Researcher: The target is a four-helix bundle protein from the Bacteroidota/Chlorobiota group: MSSYKDLDIYQISLSLFLKTHPFTLKLPKHELYELGNQLRRSSDSVNTNIVEGYGRRSYKNDFIKFLVYSEASCLETISHLEKIKVLYPYLSQESEDLLNNYNLLGGKIHSFKEYVRSKWRC

The starting binder is an antibody Fv: VH: QVQLQQSGPRLVRPSQTLSLTCAISGDSISDDSYEWSWIRQSPSRGLEWLGRTHYYPSWGNEYAVSVKSRITVNPDTSRNQFTLQLNSVTPEDTALYYCARLGFFDGASYFDYWGQGTLVTVSS VL: QSALTQPASVSGSPGQSITISCTGTSSDIWDANLLTWYQQHPDKAPKVLLYYVSKRASGVSSRFSGSKSGNTASLTISGLQAEDQADYHCSSRANIFTTVFGGGTKLTVL

Predicted structure:
């Protein structure tokens, strides 16, 4: 039986969220509800947009739309990590590592979206 | 149908660069949907993923930690192929080298097409 | 040494069931739901059998089944046949985007 849990991009985005969430707790206290909150929300959105797209998979264009939203959330997450890298030198290596991982995830989401566009049968 | 055809020398001297080519037919190396990898196999190490190239979001590469200081994987869109370069080889690099495509089925990824394999011996 | 551990060899008689294990550390098998099994006959490239632990690739016999418990995945071959004599490799992701293979298991059909 198929599930969104069978998607590589679901598992990867979940794994990255589980690394990103505790990383945000290393930020200064004033960032907890600023950049930290924004980063938690955008990184979670990468994953939940995949789930919502899968739930709409009977409609190919809806599935694709939410995969586009997921890609956009990857870019937003990267933007937050770039700011954290510059603002907080003690986090710069871990921020760079996460940033590179979200860039790769965005590539995989794009690849899956193109697979859905060309091969998905509704 | 997709086919991966390998070429390159089978004997390389220690300290030299191992260079192999994988030619793709039935698909494009710049297809956003796929990733293109080199994998080697030896009795002592079994199968070992070495690295990959991918087209999206821009041409990029990822390499195994064990070889990342010595490896380059290069796409060549004009010839629809990709190459492996492994610098400063030692006899421990003796192996059967495969190129492979990472394919997608129902959102799952696995290596679905493999080249024929090239046994490379590193010896004086 | 490999981040995924398989027994070096297993054997069985025709008609029997056998199981091949693949065990990782929690950090190396973190994406255990992405675990893949490959079959490799002598002088041939590996061929996918199972992906996502238990899903059979197209054309793979229902005699091949997979399961996972904790950090250990298992490939079970029921009704063992002579053509099942091959090497079997597990594969998963490590550090999210890198691929790791187990050391491989040689299956001998007696």
């Amino acid at each position: 039986m198929s599930s969104y849990k069978d998607l590589d991009i679901y598992q990867i985005s979940l794994s990255l969220f589980l690394k990103t969430h505790p990383f945000t707790l290393k930020l200064p206290k004033h960032e907890l509800y600023e950049l930290g909150n924004q980063l938690r929300r955008s990184s979670d959105s990468v994953n939940t947009n995949i789930v919502e797209g899968y739930g709409r998979r009977s409609y190919k264009n809806d599935f694709i739309k939410f995969l586009v939203y997921s890609e956009a959330s990857c870019l937003e997450t990267i933007s937050h990590l770039e700011k954290i890298k510059v603002l907080y030198p003690y986090l710069s290596q871990e921020s760079e590592d996460l940033l590179n991982n979200y860039n790769l995830l965005g590539g995989k989401i794009h690849s899956f979206k193109e697979y859905v566009r060309s091969k998905w049968r509704c | 149908q997709v086919q991966l055809q390998q070429s390159g020398p089978r004997l390389v001297r220690p300290s030299q660069t191992l260079s192999l080519t994988c030619a793709i037919s039935g698909d494009s190396i710049s297809d956003d949907s796929y990733e293109w990898s080199w994998i080697r196999q030896s009795p002592s190490r079994g199968l070992e993923w070495l690295g990959r190239t991918h087209y999206y979001p821009s041409w990029g590469n990822e390499y195994a930690v064990s070889v990342k200081s010595r490896i380059t994987v290069n796409p060549d869109t004009s010839r629809n192929q990709f190459t492996l370069q492994l610098n400063s080889v030692t006899p421990e690099d003796t192996a059967l080298y495969y190129c492979a495509r990472l394919g997608f089925f129902d959102g799952a990824s696995y290596f679905d097409y493999w080249g024929q394999g090239t046994l490379v011996t590193v010896s004086s | 040494q490999s981040a995924l551990t398989q027994p070096a060899s297993v054997s069985g008689s025709p008609g029997q069931s056998i199981t091949i294990s693949c065990t990782g550390t929690s950090s190396d098998i973190w994406d255990a739901n992405l675990l893949t099994w490959y079959q490799q006959h002598p002088d041939k490239a590996p061929k996918v059998l199972l992906y996502y632990v238990s899903k059979r690739a197209s054309g793979v016999s229902s005699r091949f089944s997979g399961s996972k418990s904790g950090n250990t995945a298992s490939l079970t071959i029921s009704g063992l046949q002579a053509e099942d004599q091959a090497d079997y490799h597990c594969s998963s992701r490590a550090n999210i985007f890198t691929t790791v293979f187990g050391g491989g298991t040689k299956l001998t059909v007696l």

Where do they meet?

Modeller: On a mostly helical surface. The heavy chain (HC) reaches target E71, L104, K108, H110 and S111, while the light chain (LC) lies mainly along D6 to K19. Antibody residues carry HC or LC and are numbered sequentially along each chain; unlabelled residues are the target's. Every structure and outcome here is computed, not measured.

Researcher: Tighter or looser after HC E to V at position 35 and G to E at 107?

Modeller: Looser, by prediction. HC E35 forms a salt bridge with K108, and HC G107 hydrogen-bonds to D8, backbone to backbone. The variant cannot be placed reliably, so its contacts are unknown and neither mutation can be singled out.

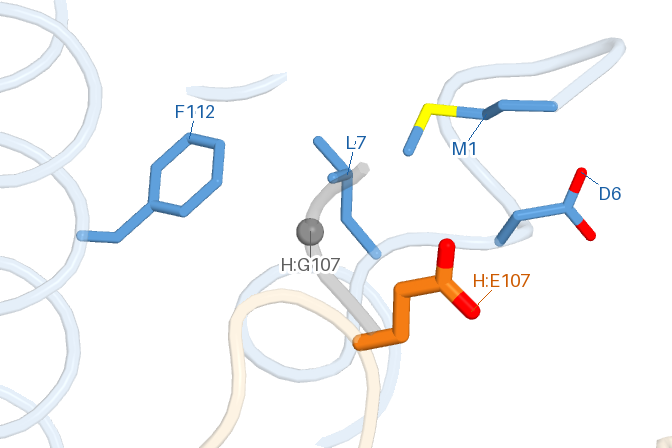
HC G to E at position 107 near target D6, L7 and F112, with old side chains gray, new ones orange and target residues blue. Throughout, dashed lines are the polar contacts of just the one model drawn; the text counts only contacts that most of the models share.

Researcher: Would HC P to S at position 57 and S to R at 58 make the binder better?

Modeller: Probably, yes, and this becomes the working design. The old residues hardly engage the target. Both new ones hydrogen-bond to N103, and HC R58 also lies against L99 and pairs with E96, despite nearby K85. These polar contacts may explain the gain, which belongs to the pair.

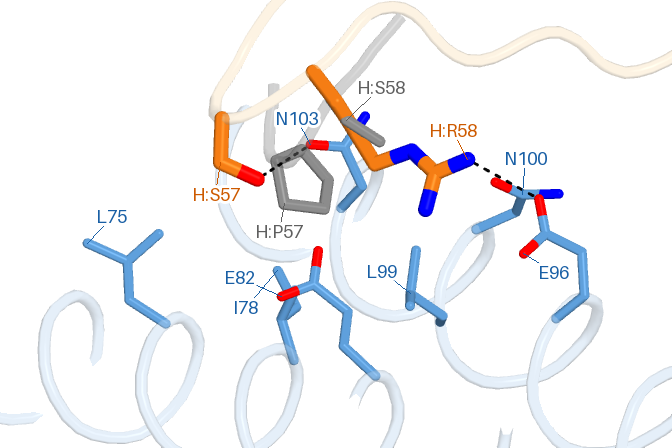
HC P to S at position 57 and S to R at 58 near target E96, L99 and N103, with the old binder overlaid on the new pose.

Researcher: Suppose we take HC S to N at position 57 and LC L to R at 34. An upgrade?

Modeller: No, more of a predicted wash. LC R34 adds a salt bridge to D8 and hydrogen bonds to the K5 and D6 backbone, but HC N57 loses serine's bonds to N103. The effects may cancel.

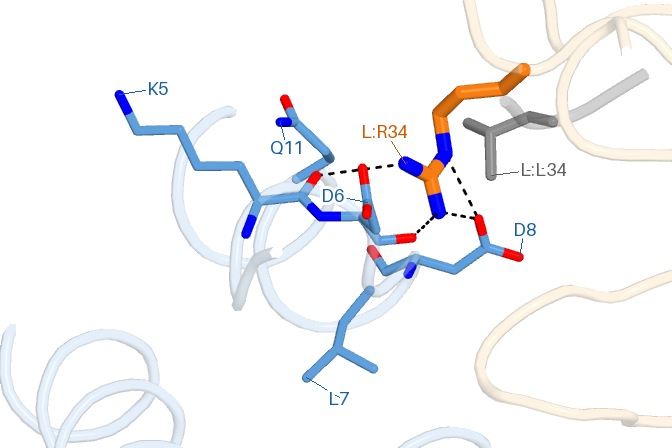
LC L to R at position 34 near target K5, D6, D8 and Q11.

Researcher: What is the impact of HC E to W at position 35?

Modeller: Predicted binding strength decreases. Tryptophan still meets L104 and K108, but a neutral ring cannot replace glutamate's salt bridge to the lysine, which is the likely cost.

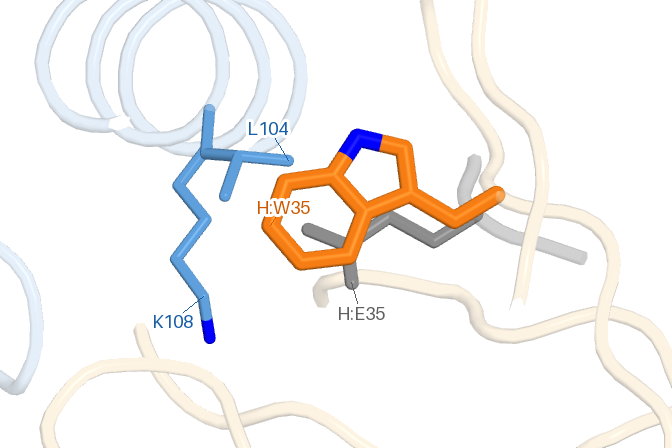
HC E to W at position 35 beside target L104 and K108.

Researcher: Tighter or looser after HC D to S at both positions 31 and 32?

Modeller: Far tighter in the model, and both mutations are kept. HC 31 has no stable contact either way, while HC 32 stays against H110 but loses its hydrogen bond there. The contacts don't explain the gain; shedding negative charge might contribute.

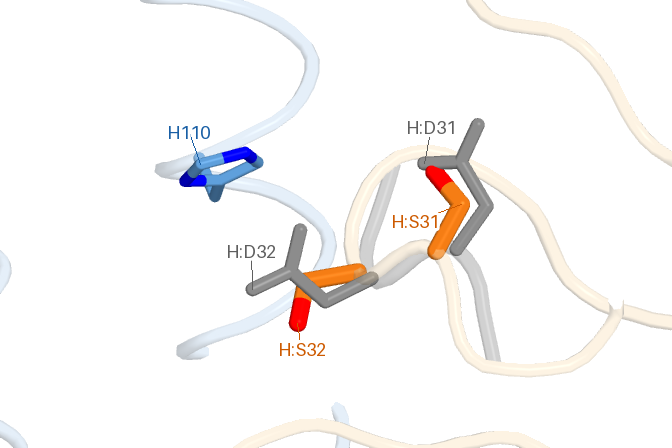
HC D to S at positions 31 and 32, with target H110.

Researcher: Would HC W to S at position 59 and LC I to A at 96 improve the binder?

Modeller: Probably not; it looks far worse. HC 59 trades a glancing contact with N103 for a hydrogen bond to N100, and the shorter LC A96 keeps I12 but loses S15. The antibody also shifts, giving up contacts with L104, H110 and S111. Either mutation could be responsible.

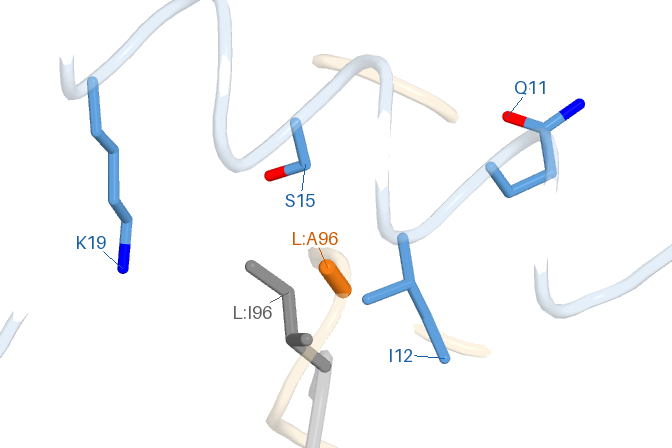
LC I to A at position 96 near target I12, S15 and K19.

Researcher: Suppose the mutation is LC F to T at position 97. Is that an upgrade?

Modeller: Yes, a predicted upgrade, and it joins the working design. Phenylalanine touches I12, L16, N101 and L104; threonine keeps only L104, while LC R93 replaces LC I96 against I12. Lost packing doesn't explain a gain, though a smaller residue may let the loop settle better.

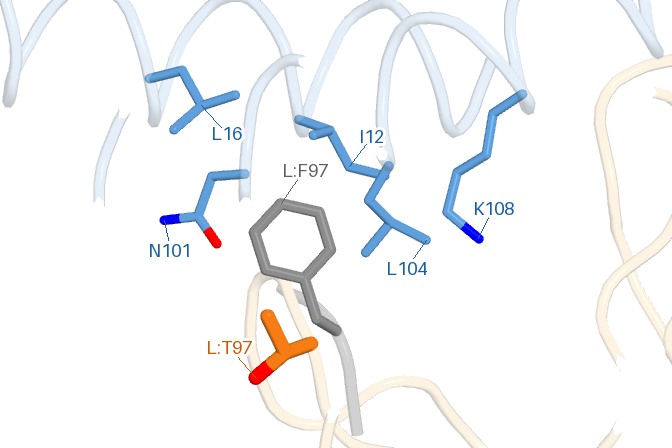
LC F to T at position 97 among target I12, L16, N101 and L104.

Researcher: How do HC R to S at position 58 and LC R to Y at 93 affect binding?

Modeller: Its computed strength falls. HC S58 retains the backbone bond to N103 but loses E96, L99 and N100. LC Y93 offers D8 a hydrogen bond in place of a salt bridge. Both acidic residues lose a positive partner, a plausible but shared cause.

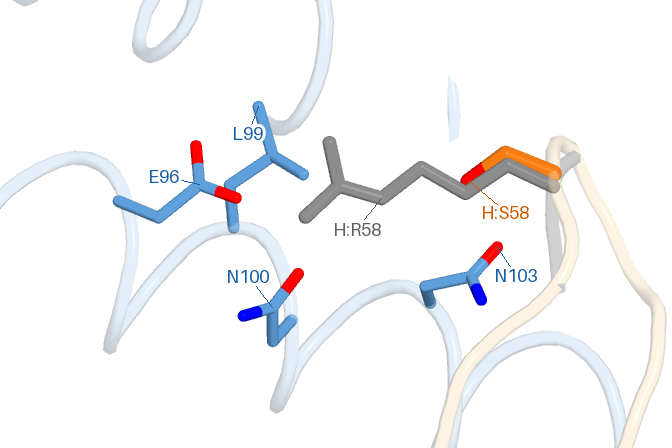
HC R to S at position 58 near target E96, L99, N100 and N103.

Researcher: Tighter or looser with HC R to D at position 58 and LC Y to K at 52?

Modeller: Looser, the model says. HC D58 keeps only the backbone bond to N103, and its charge is ill suited to E96. LC K52 still touches D6 but lacks tyrosine's hydrogen bond to that backbone. Either loss could matter.

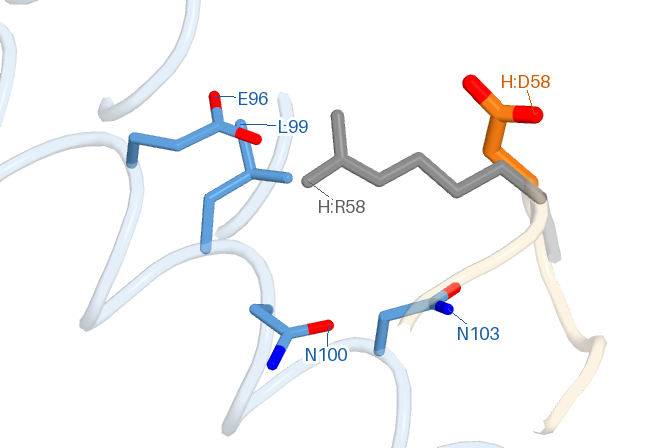
HC R to D at position 58 near target E96, L99, N100 and N103.

Researcher: Would HC F to T at position 105 make it better?

Modeller: Probably not; it looks unchanged. Both side chains merely graze Y115, so the ring seems to contribute little.

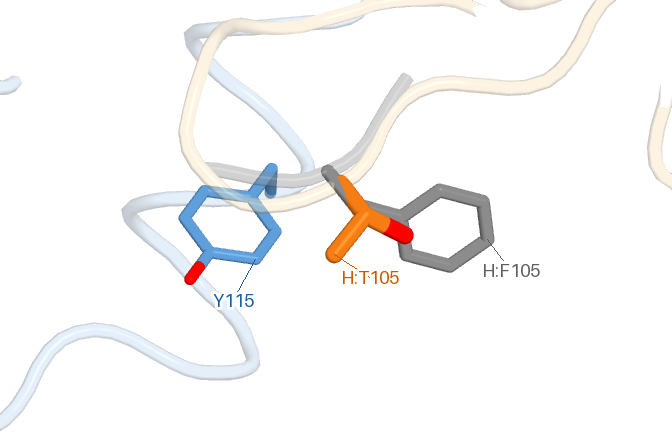
HC F to T at position 105 beside target Y115.

Researcher: Suppose we swap LC I to E at position 96. An upgrade?

Modeller: No, binding is expected to stay about level. Glutamate keeps isoleucine's contacts with S15, L16 and K19, adding a hydrogen bond to S15 and a salt bridge to K19. The cost of drawing a charge out of water may offset them.

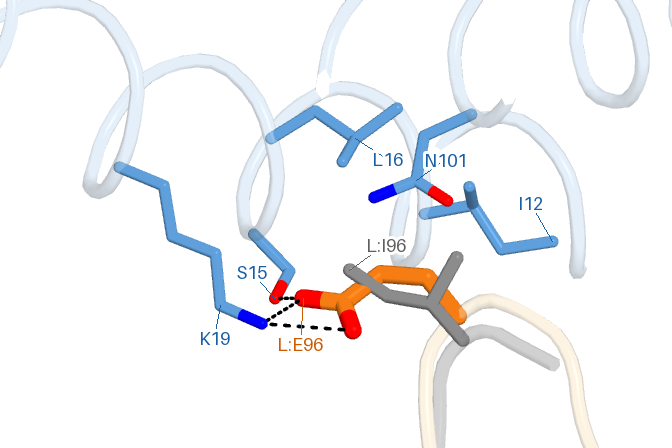
LC I to E at position 96 near target I12, S15, L16 and K19.

Researcher: What does HC G to I at position 60 do to binding strength?

Modeller: It drops sharply in the prediction. Glycine only brushes N103. Isoleucine presses against N100 and N103, and HC S57 and HC R58 lose their backbone bonds to N103. The loop probably needs glycine's small size or flexibility.

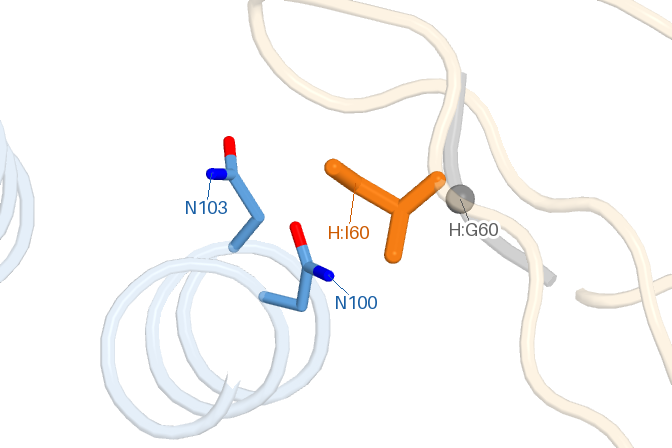
HC G to I at position 60 beside target N100 and N103.

Researcher: Tighter or looser after HC Y to N at position 56 and LC L to H at 34?

Modeller: Much looser, as modelled. HC Y56 hydrogen-bonds to E71 and covers L75, N103, G106 and G107. Asparagine reaches only N103 and G107, and neighbouring HC S57 loses its bonds to N103. LC H34 gains hydrogen bonds to D8. Losing the ring seems the likelier cause, though this variant doesn't isolate it.

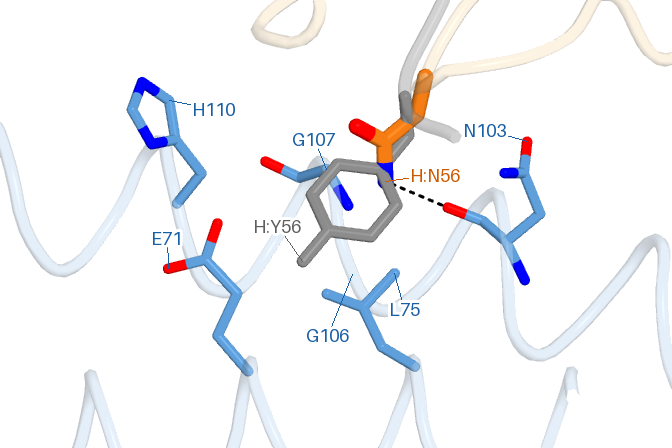
HC Y to N at position 56 near target E71, L75, N103, G106 and G107.

Researcher: Would HC S to A at position 32 help?

Modeller: Probably not; predicted binding is about the same. Alanine rests on H110 as serine does, suggesting the hydroxyl is dispensable.

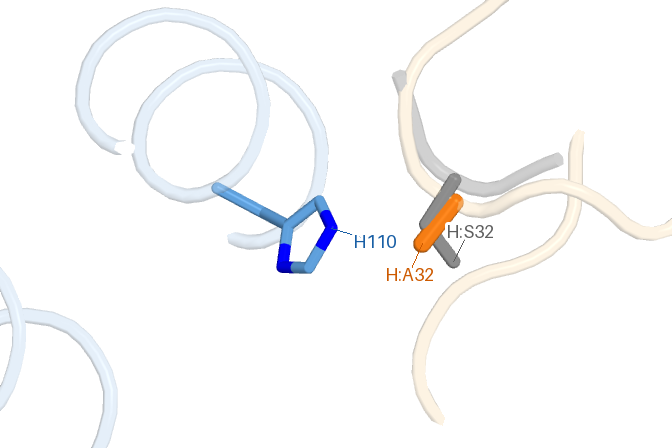
HC S to A at position 32 beside target H110.

Researcher: Suppose it is HC D to Y at position 106. Would that be an upgrade?

Modeller: No, a wash in the model. Tyrosine keeps the Y115 contact and extends to W120, but the added aromatic packing brings no evident benefit.

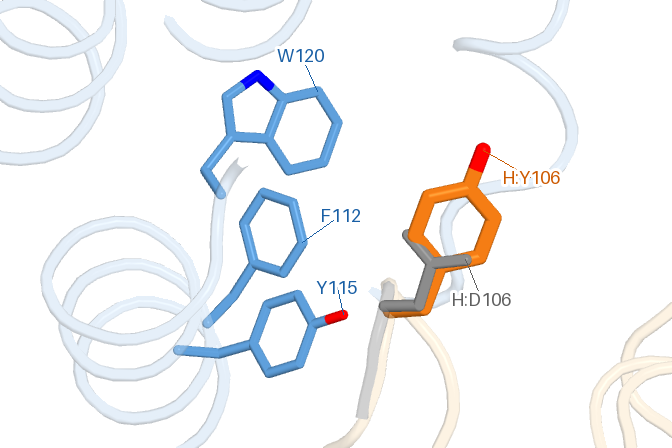
HC D to Y at position 106 near target F112, Y115 and W120.

Researcher: Which design comes out best overall?

Modeller: The working design carrying HC S31, S32, S57 and R58 with LC T97, predicted to bind far better than the start: VH: QVQLQQSGPRLVRPSQTLSLTCAISGDSISSSSYEWSWIRQSPSRGLEWLGRTHYYSRWGNEYAVSVKSRITVNPDTSRNQFTLQLNSVTPEDTALYYCARLGFFDGASYFDYWGQGTLVTVSS VL: QSALTQPASVSGSPGQSITISCTGTSSDIWDANLLTWYQQHPDKAPKVLLYYVSKRASGVSSRFSGSKSGNTASLTISGLQAEDQADYHCSSRANITTTVFGGGTKLTVL

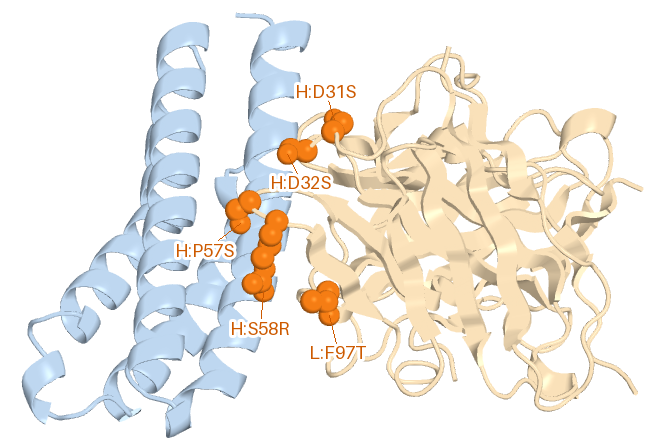
The final complex, with the target pale blue, the binder pale orange and side chains that differ from the start as orange spheres.

Researcher: What does this target want from a binder?

Modeller: The predictions favor matched charges: HC E35 against K108 and, on evidence from paired mutations, HC R58 against E96 and LC R93 against D8. They also favor keeping LC Y52 on D6 and preserving the loop around N103, with tyrosine at HC 56 lying over the helix's glycines, serine at HC 57 and glycine at HC 60. Small neutral residues suit HC 31 and 32, and threonine suits LC 97 better than phenylalanine.

They argue against bulk at HC 60, removing the acid at HC 35, or assuming that extra contacts help: those added at LC 96 and HC 106 leave predicted binding about where it was.